A protein surface that mixes exposed aromatic and aliphatic side chains with arginines and lysines poses a double problem: a binder has to cover the oily groups without leaving the nearby charges stripped of water and unpaired. The surface here belongs to an S1 motif domain of the rRNA biogenesis protein RRP5 from Arabidopsis thaliana, and the binder is a nanobody with three variable loops, CDR1 to CDR3. Every structure and outcome below is computed rather than measured.

The target sequence is: GDMISGRIRRVEPFGLFIDIDQTGMVGLCHISQLSDDRMENVQARYKAGESVRAKILKLDEEKKRISLGMK

The starting nanobody is: QVQLVETGGGLVQPGGSLRLSCTASGFTVSDDLMHWVRQAPGKGLEWLSGIIEDDGYKFYADSVKGRFTISRDNAKNTLYLQMNSLQPDDTAVYFCAKHPDDYKEEGFAYWGQGTQVTVSS

Folding the sequences together gives this model.
């Protein structure tokens, strides 16, 4: 998938919601897609407002949902 | 119309087990990010577990990891929470929840009425 840049909109125990730069869209990067280091405390590692890069794993145009990966 | 109905709660002794069910209508559980949350008396909501759409990867809060298992039965459009090694501080009303379709929104879009789990010491 294509690489994007974005900013973390909010951090949840199950993943990151990311404002994708210049699109007005928000993607979700599930905890399983953050790294191979499973069971990390996501809230300790990431903060809202941080810039990140991710790749697009899945796009659902009807629901306007984007799944992101950061592995 | 989206509806979620939780069942399976009850009274158990410490160390006991329960399986909660959440039957969905108006949408397909495998198409959405689904969650279990709970609210203990006088406390806020605590997120416990989630299961993603498609391949069904499962996540757990540290407080329940190894004791609770989320699963779903797509044929019955039902989400489950198997709870083992229950302790008194697991006493709460348990809800299943659907995440909003629009990821810009916070919180959960739809909730059931909840099912009470009481673990007596």
């Amino acid at each position: 998938g294509d690489m994007i840049s974005g900013r973390i909109r909010r951090v949840e125990p199950f993943g990151l919601f990311i404002d994708i730069d210049q699109t007005g869209m928000v993607g979700l990067c599930h905890i399983s897609q953050l790294s191979d280091d499973r069971m990390e405390n996501v809230q300790a590692r990431y903060k809202a407002g941080e810039s990140v890069r991710a790749k697009i794993l899945k796009l659902d145009e009807e629901k306007k949902r984007i799944s992101l990966g950061m592995k | 119309q989206v509806q979620l109905v939780e069942t399976g709660g009850g009274l158990v002794q410490p160390g006991g087990s329960l399986r909660l069910s959440c039957t969905a209508s108006g949408f397909t559980v495998s198409d959405d990010l689904m969650h279990w949350v709970r609210q203990a008396p006088g406390k806020g909501l605590e997120w416990l577990s989630g299961i993603i759409e498609d391949d069904g990867y499962k996540f757990y809060a540290d407080s329940v990891k190894g004791r609770f298992t989320i699963s779903r039965d797509n044929a019955k459009n039902t989400l489950y929470l198997q709870m083992n090694s229950l302790q008194p501080d697991d006493t709460a009303v348990y809800f299943c929840a659907k995440h909003p379709d629009d990821y810009k929104e916070e919180g959960f879009a739809y909730w059931g009425q909840g099912t009470q789990v009481t673990v007596s010491s």

Each variant is built on the template, meaning the best binder design so far, and compared with it.

It would seem that F59N, in CDR2, leaves predicted affinity about where it was. An aromatic ring gives way to a small amide, but neither design can be placed reliably on the target, so there are no contacts to compare. The starting design remains the template.

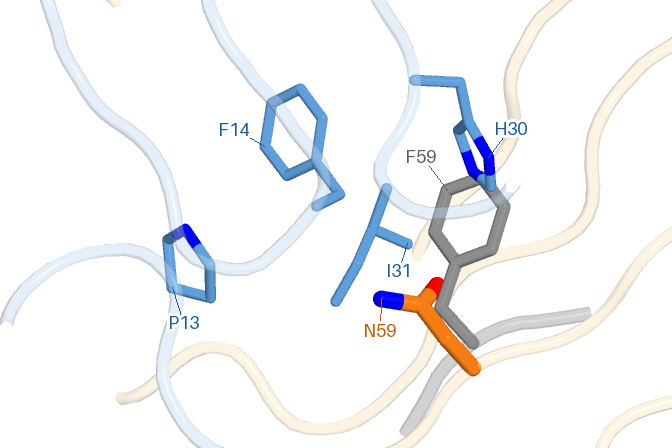
F59N with target Pro13, Phe14, His30 and Ile31; close-ups show the old side chain in gray, the new one in orange and target residues in blue. Here and below, any dashes link polar atoms that lie close in one sampled model; the text follows the consensus of the predictions, so the two can differ.

One would expect the variant with D31Y, F59W and D101E to bind more weakly than the template. Each loop receives a larger side chain, but the binding geometry stays uncertain, and the loss cannot be assigned to any one edit.

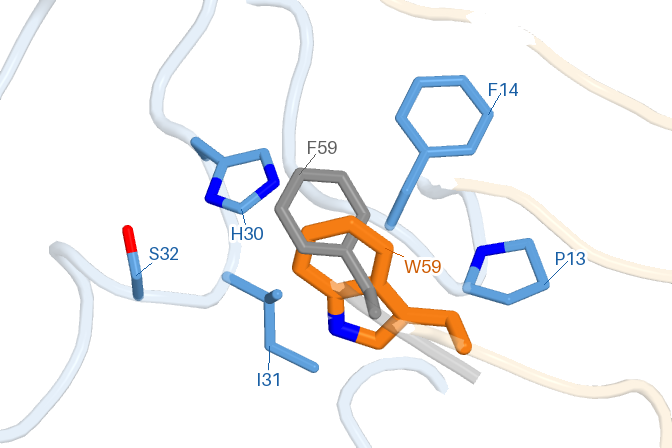
F59W with target Pro13, Phe14, His30, Ile31 and Ser32.

In predicted binding, K104R in CDR3 puts the binder roughly on par with the template. The positive charge is retained, no trustworthy contacts emerge, and the edit is set aside.

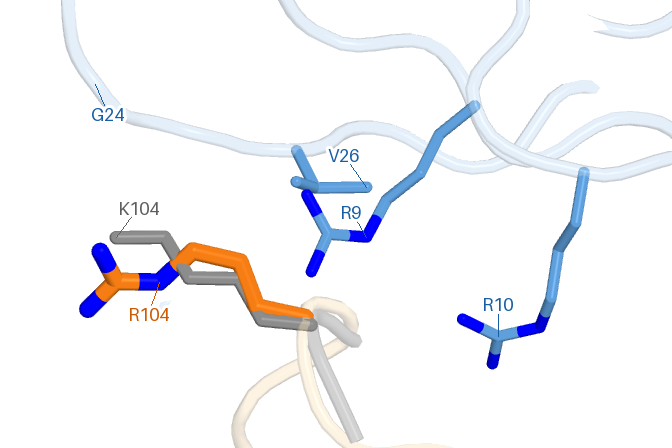
K104R with target Arg9, Arg10, Gly24 and Val26.

With H35F in CDR1 and P100E and Y103E in CDR3, modelled binding weakens. CDR3 trades a rigid proline and an aromatic ring for acids, though without a settled complex the cause remains open.

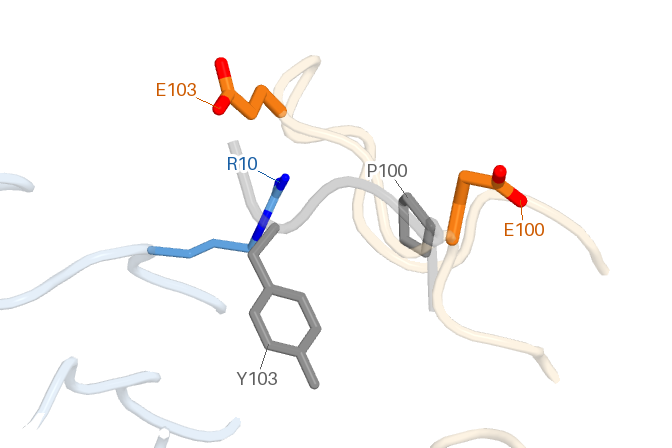
Y103E and P100E with target Arg10, the old binder laid onto the new pose.

With I52T, F59N and H99E, the binder is predicted to hold the target more firmly, and this variant becomes the template. A defined interface now appears. In CDR2, Thr52 rests against target His30, while Asn59 just grazes target Pro13, Phe14, His30 and Ile31. In CDR3, Glu99 lies along target Arg65 and forms a salt bridge with it, a pairing of opposite charges. That pair could plausibly help fix the binder's orientation, but this variant cannot separate the three edits.

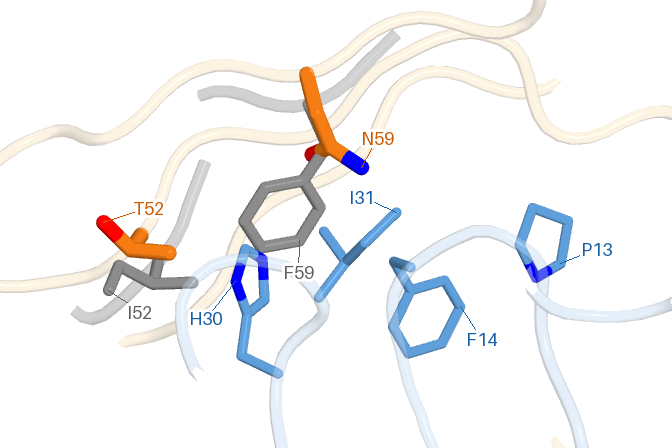
F59N and I52T with target Pro13, Phe14, His30 and Ile31.

On this template, K104R would seem to raise predicted affinity, and it is carried forward. Lysine and arginine both make a backbone hydrogen bond to target Arg9 and lean on target Val26, so the contacts do not explain the gain. Arginine's broad, flat tip may cover the surface better. Notice that the same edit was neutral earlier: its value depends on the rest of the binder.

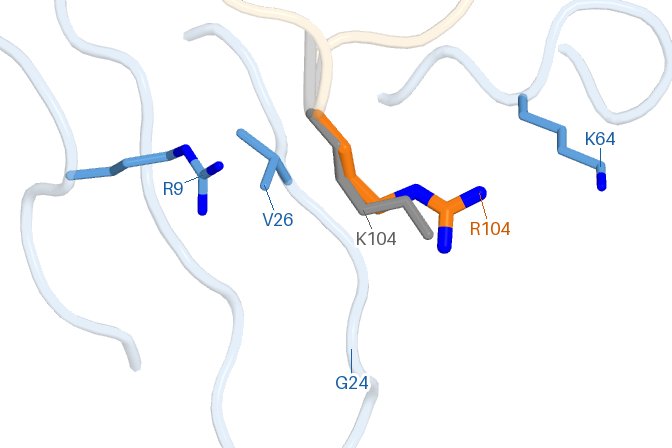
K104R with target Arg9, Gly24, Val26 and Lys64.

One would expect the D31Q variant to bind more weakly than the template. Either residue at this CDR1 position only brushes target Lys63 and Arg65. Charges attract over a distance, however, so removing an acid near these basic residues may cost something even without close contact.

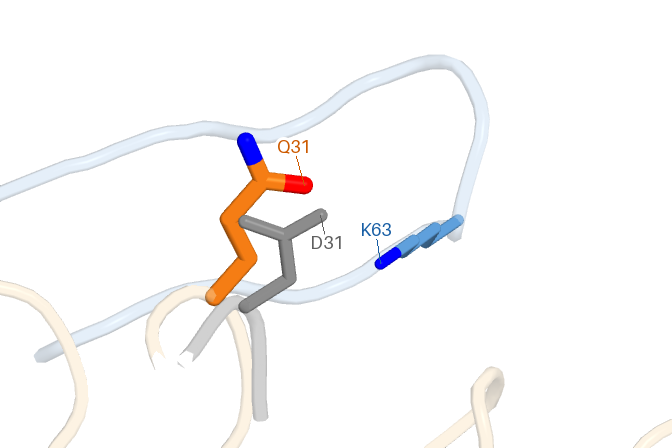
D31Q with target Lys63.

In predicted binding, E99H makes the binder far inferior to the template. The restored histidine settles against target Phe14 and Phe17, and binder Glu106 gains contact with target Arg10. But the salt bridge from position 99 to target Arg65 disappears, along with binder Asp101's backbone hydrogen bond to that arginine. This reversal isolates position 99 and suggests that engaging the arginine is worth much more than the added packing.

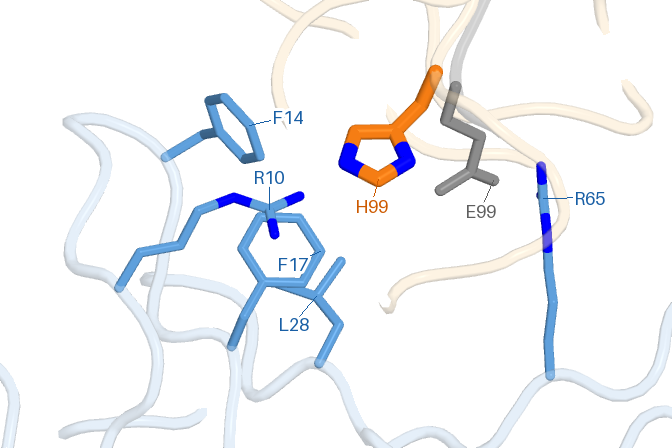
E99H with target Arg10, Phe14, Phe17, Leu28 and Arg65.

With R104W, computed binding weakens sharply. Binder Arg104 contacts target Arg9 and Val26, whereas the tryptophan variant has no dependable placement at all. A rigid, bulky indole probably fits poorly where a long, flexible chain can lie.

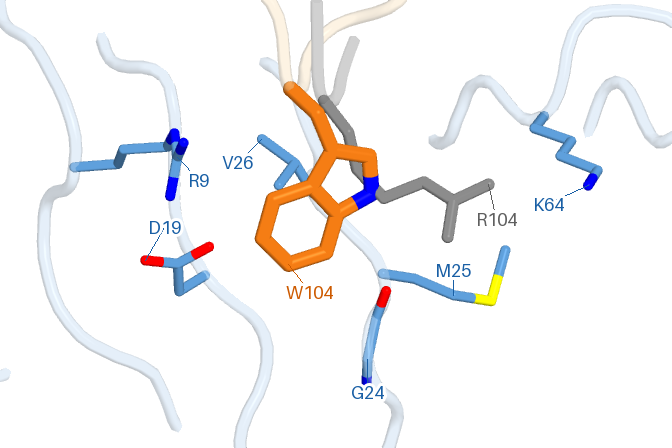
R104W with target Arg9, Asp19, Gly24, Met25, Val26 and Lys64.

With F108Y and A109G in CDR3, the binder is expected to grip the target more firmly, and both edits join the template. Binder Phe108 has no consistent target contact, but Tyr108 packs against target Phe14, a natural partner for an aromatic ring. Position 109 makes no steady contact before or after, and binder Asp101 loses its backbone hydrogen bond to target Arg65. Glycine's flexibility may help the tyrosine reach its partner, so the credit belongs to the pair.

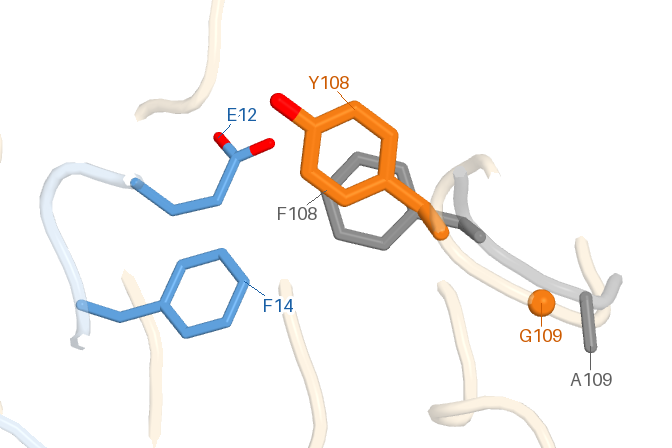
F108Y and A109G with target Glu12 and Phe14.

It would seem that H35I, Y103M and E105W together leave predicted affinity far lower. In the template, binder His35 touches target Phe14, Glu105 skims target Arg10, and Tyr103 nestles among target Phe17, Val26, Gly27, Leu28 and Arg65. The variant no longer adopts a clear binding mode. Taking a ring off that largely hydrophobic patch is a likely contributor, though the other edits may share the blame.

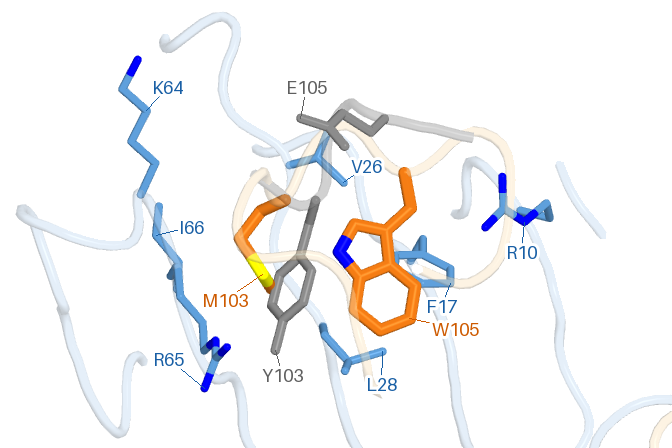
Y103M and E105W with target Arg10, Phe17, Val26, Leu28 and Arg65.

One would expect the variant with N59Q, Y103G and E106L to bind far more weakly. Glycine removes the side chain that covers the hydrophobic patch, leucine cannot replace Glu106's salt bridges to target Arg9 and Arg10, and glutamine lengthens a lightly touching residue. The complex becomes too uncertain to show which change matters most.

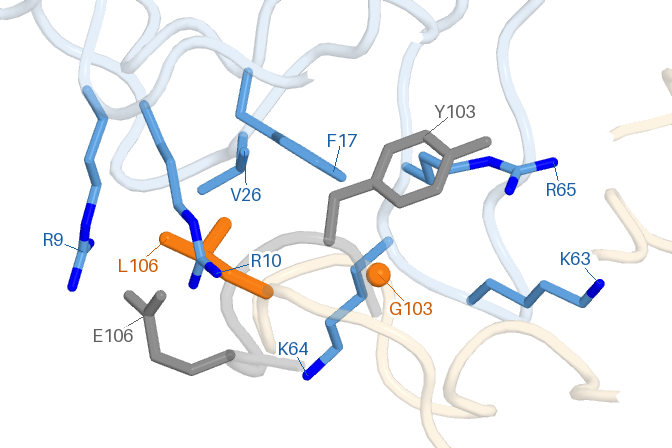
Y103G and E106L with target Arg9, Arg10, Phe17, Val26 and Arg65.

In modelled binding, D32Y with N59F makes the binder much inferior to the template. Asp32, in CDR1, forms salt bridges with target Lys63 and Arg65; tyrosine instead hydrogen-bonds to the lysine and lies against the arginine. Binder Phe59 presses on target Phe14 and Ile31 more closely than asparagine does. Meanwhile target Arg65 loses its backbone hydrogen bond with binder Pro100 and its salt bridge with Asp101, although it is also relieved of nearby binder Lys98. The extra packing apparently cannot pay for the disrupted polar network.

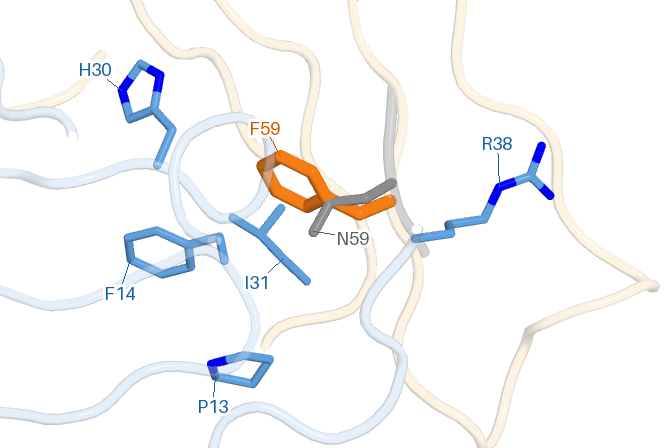
N59F with target Pro13, Phe14, His30, Ile31 and Arg38.

With D32Y, E99H and R104K, predicted binding weakens. Binder Tyr32 scarcely reaches target Lys63 and Arg65, His99 turns to target Phe14 and Phe17, and Lys104 stays on target Val26 but loses the bond to Arg9. Elsewhere, binder Asp31 and Asn59 gain contacts while Leu33 and Pro100 lose some. The missing salt bridges at 32 and 99 are the likeliest cause. The drop is milder than for E99H alone on the earlier template, a warning against simply adding effects.

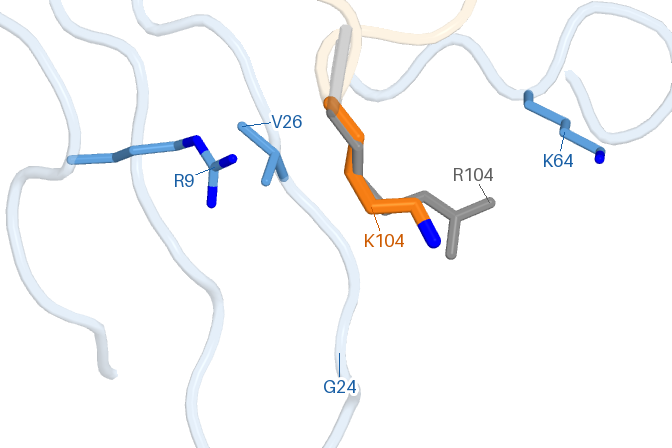
R104K with target Arg9, Gly24, Val26 and Lys64.

With H35V, K98W and Y103E, the binder is predicted to hold the target far less firmly, and its position becomes unclear. Replacing Lys98 in CDR3 removes a positive charge near target Arg65, which might help in isolation. But the His35 ring also leaves target Phe14, and position 103 now offers the hydrophobic patch a carboxylate, which is costly to bury.

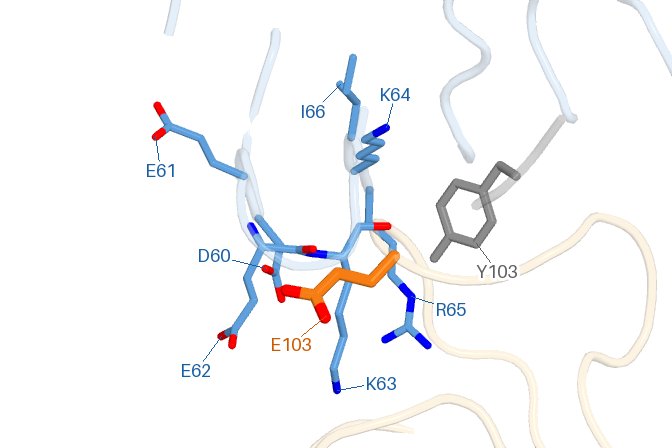
Y103E with target Asp60 through Ile66, the variant laid onto the earlier design's pose.

D31Q, Y103I and R104Y would seem to leave computed affinity much lower, with no reliable geometry. D31Q is already unfavorable alone. Isoleucine is hydrophobic but lacks Tyr103's flat face, and an aromatic ring again replaces the arginine that meets target Arg9 and Val26. All three may contribute.

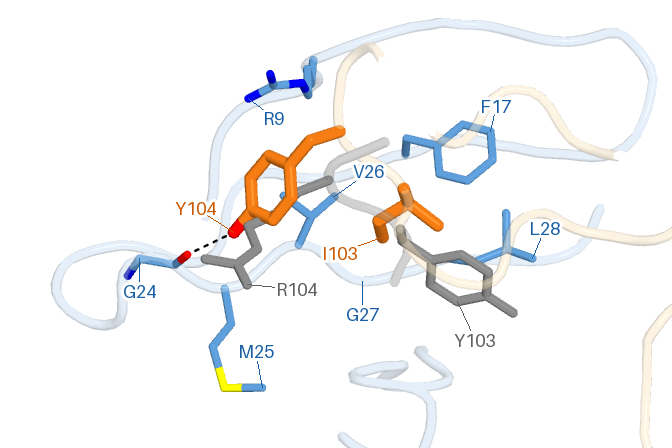
Y103I and R104Y with target Arg9, Phe17, Val26, Gly27 and Leu28.

One would expect the variant with D32Y and Y103W to bind more weakly than the template. Trp103 covers the same target residues as tyrosine, while Tyr32 rests on target Lys63 and Arg65 without the salt bridges. Binder Asp101 exchanges its salt bridge to target Arg65 for a backbone hydrogen bond and leaves Lys63. Binder Leu33 parts from target His30, though Asn59 and Glu105 gain contacts. Lost charge pairing could explain the result, so tryptophan's own effect is unresolved.

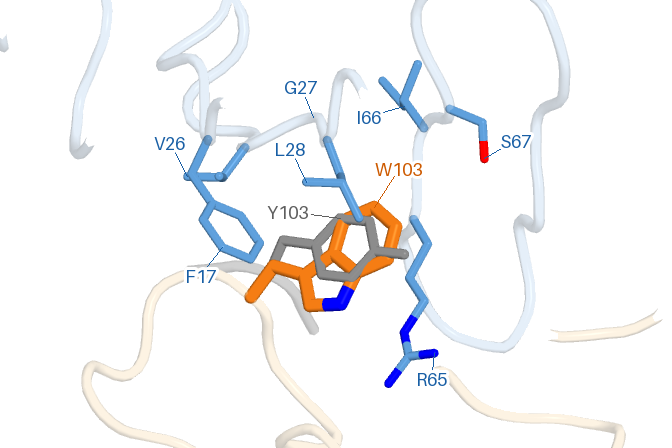
Y103W with target Phe17, Val26, Gly27, Leu28 and Arg65.

The best design overall carries I52T, F59N, H99E, K104R, F108Y and A109G. It is predicted to bind far better than the starting nanobody, with moderate confidence in the modelled interface.

Its sequence is: QVQLVETGGGLVQPGGSLRLSCTASGFTVSDDLMHWVRQAPGKGLEWLSGITEDDGYKNYADSVKGRFTISRDNAKNTLYLQMNSLQPDDTAVYFCAKEPDDYREEGYGYWGQGTQVTVSS

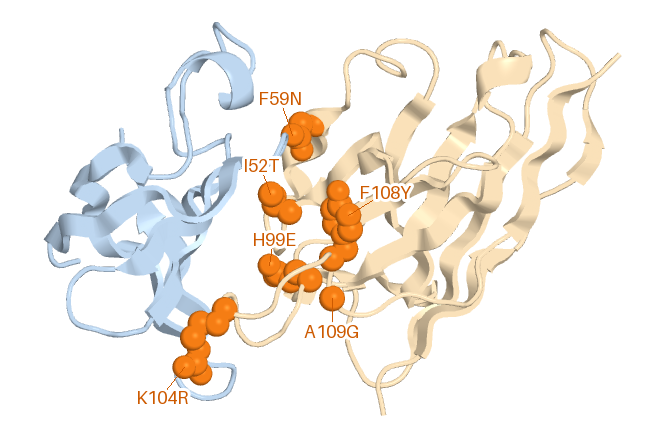
The final complex, with the target in pale blue, the binder in pale orange and side chains that differ from the start as orange spheres.

The predictions favor a binder that pairs acids with this target's basic residues. Binder Glu99, the best-supported case, joins Asp32 and Asp101 around target Arg65. Asp32 also reaches target Lys63, Glu106 meets target Arg9 and Arg10, and Glu53 meets target Lys58. Even peripheral Asp31 fares better than a neutral amide.

For the hydrophobic surface, the predictions favor rings: binder Tyr103 over target Phe17, Val26 and Leu28, and binder His35, Tyr108 and framework Trp47 around target Phe14. Arginine is the preferred residue of those tried at binder position 104. Small polar residues at 52 and 59 and glycine at 109 belong to the favored design, although their gains come only in combination with other edits.

The changes to avoid, on these predictions, are trading the acids at binder positions 32 and 99 for packing, putting an aromatic ring at 104, and removing the ring at 103, though that last change is seen only alongside other edits.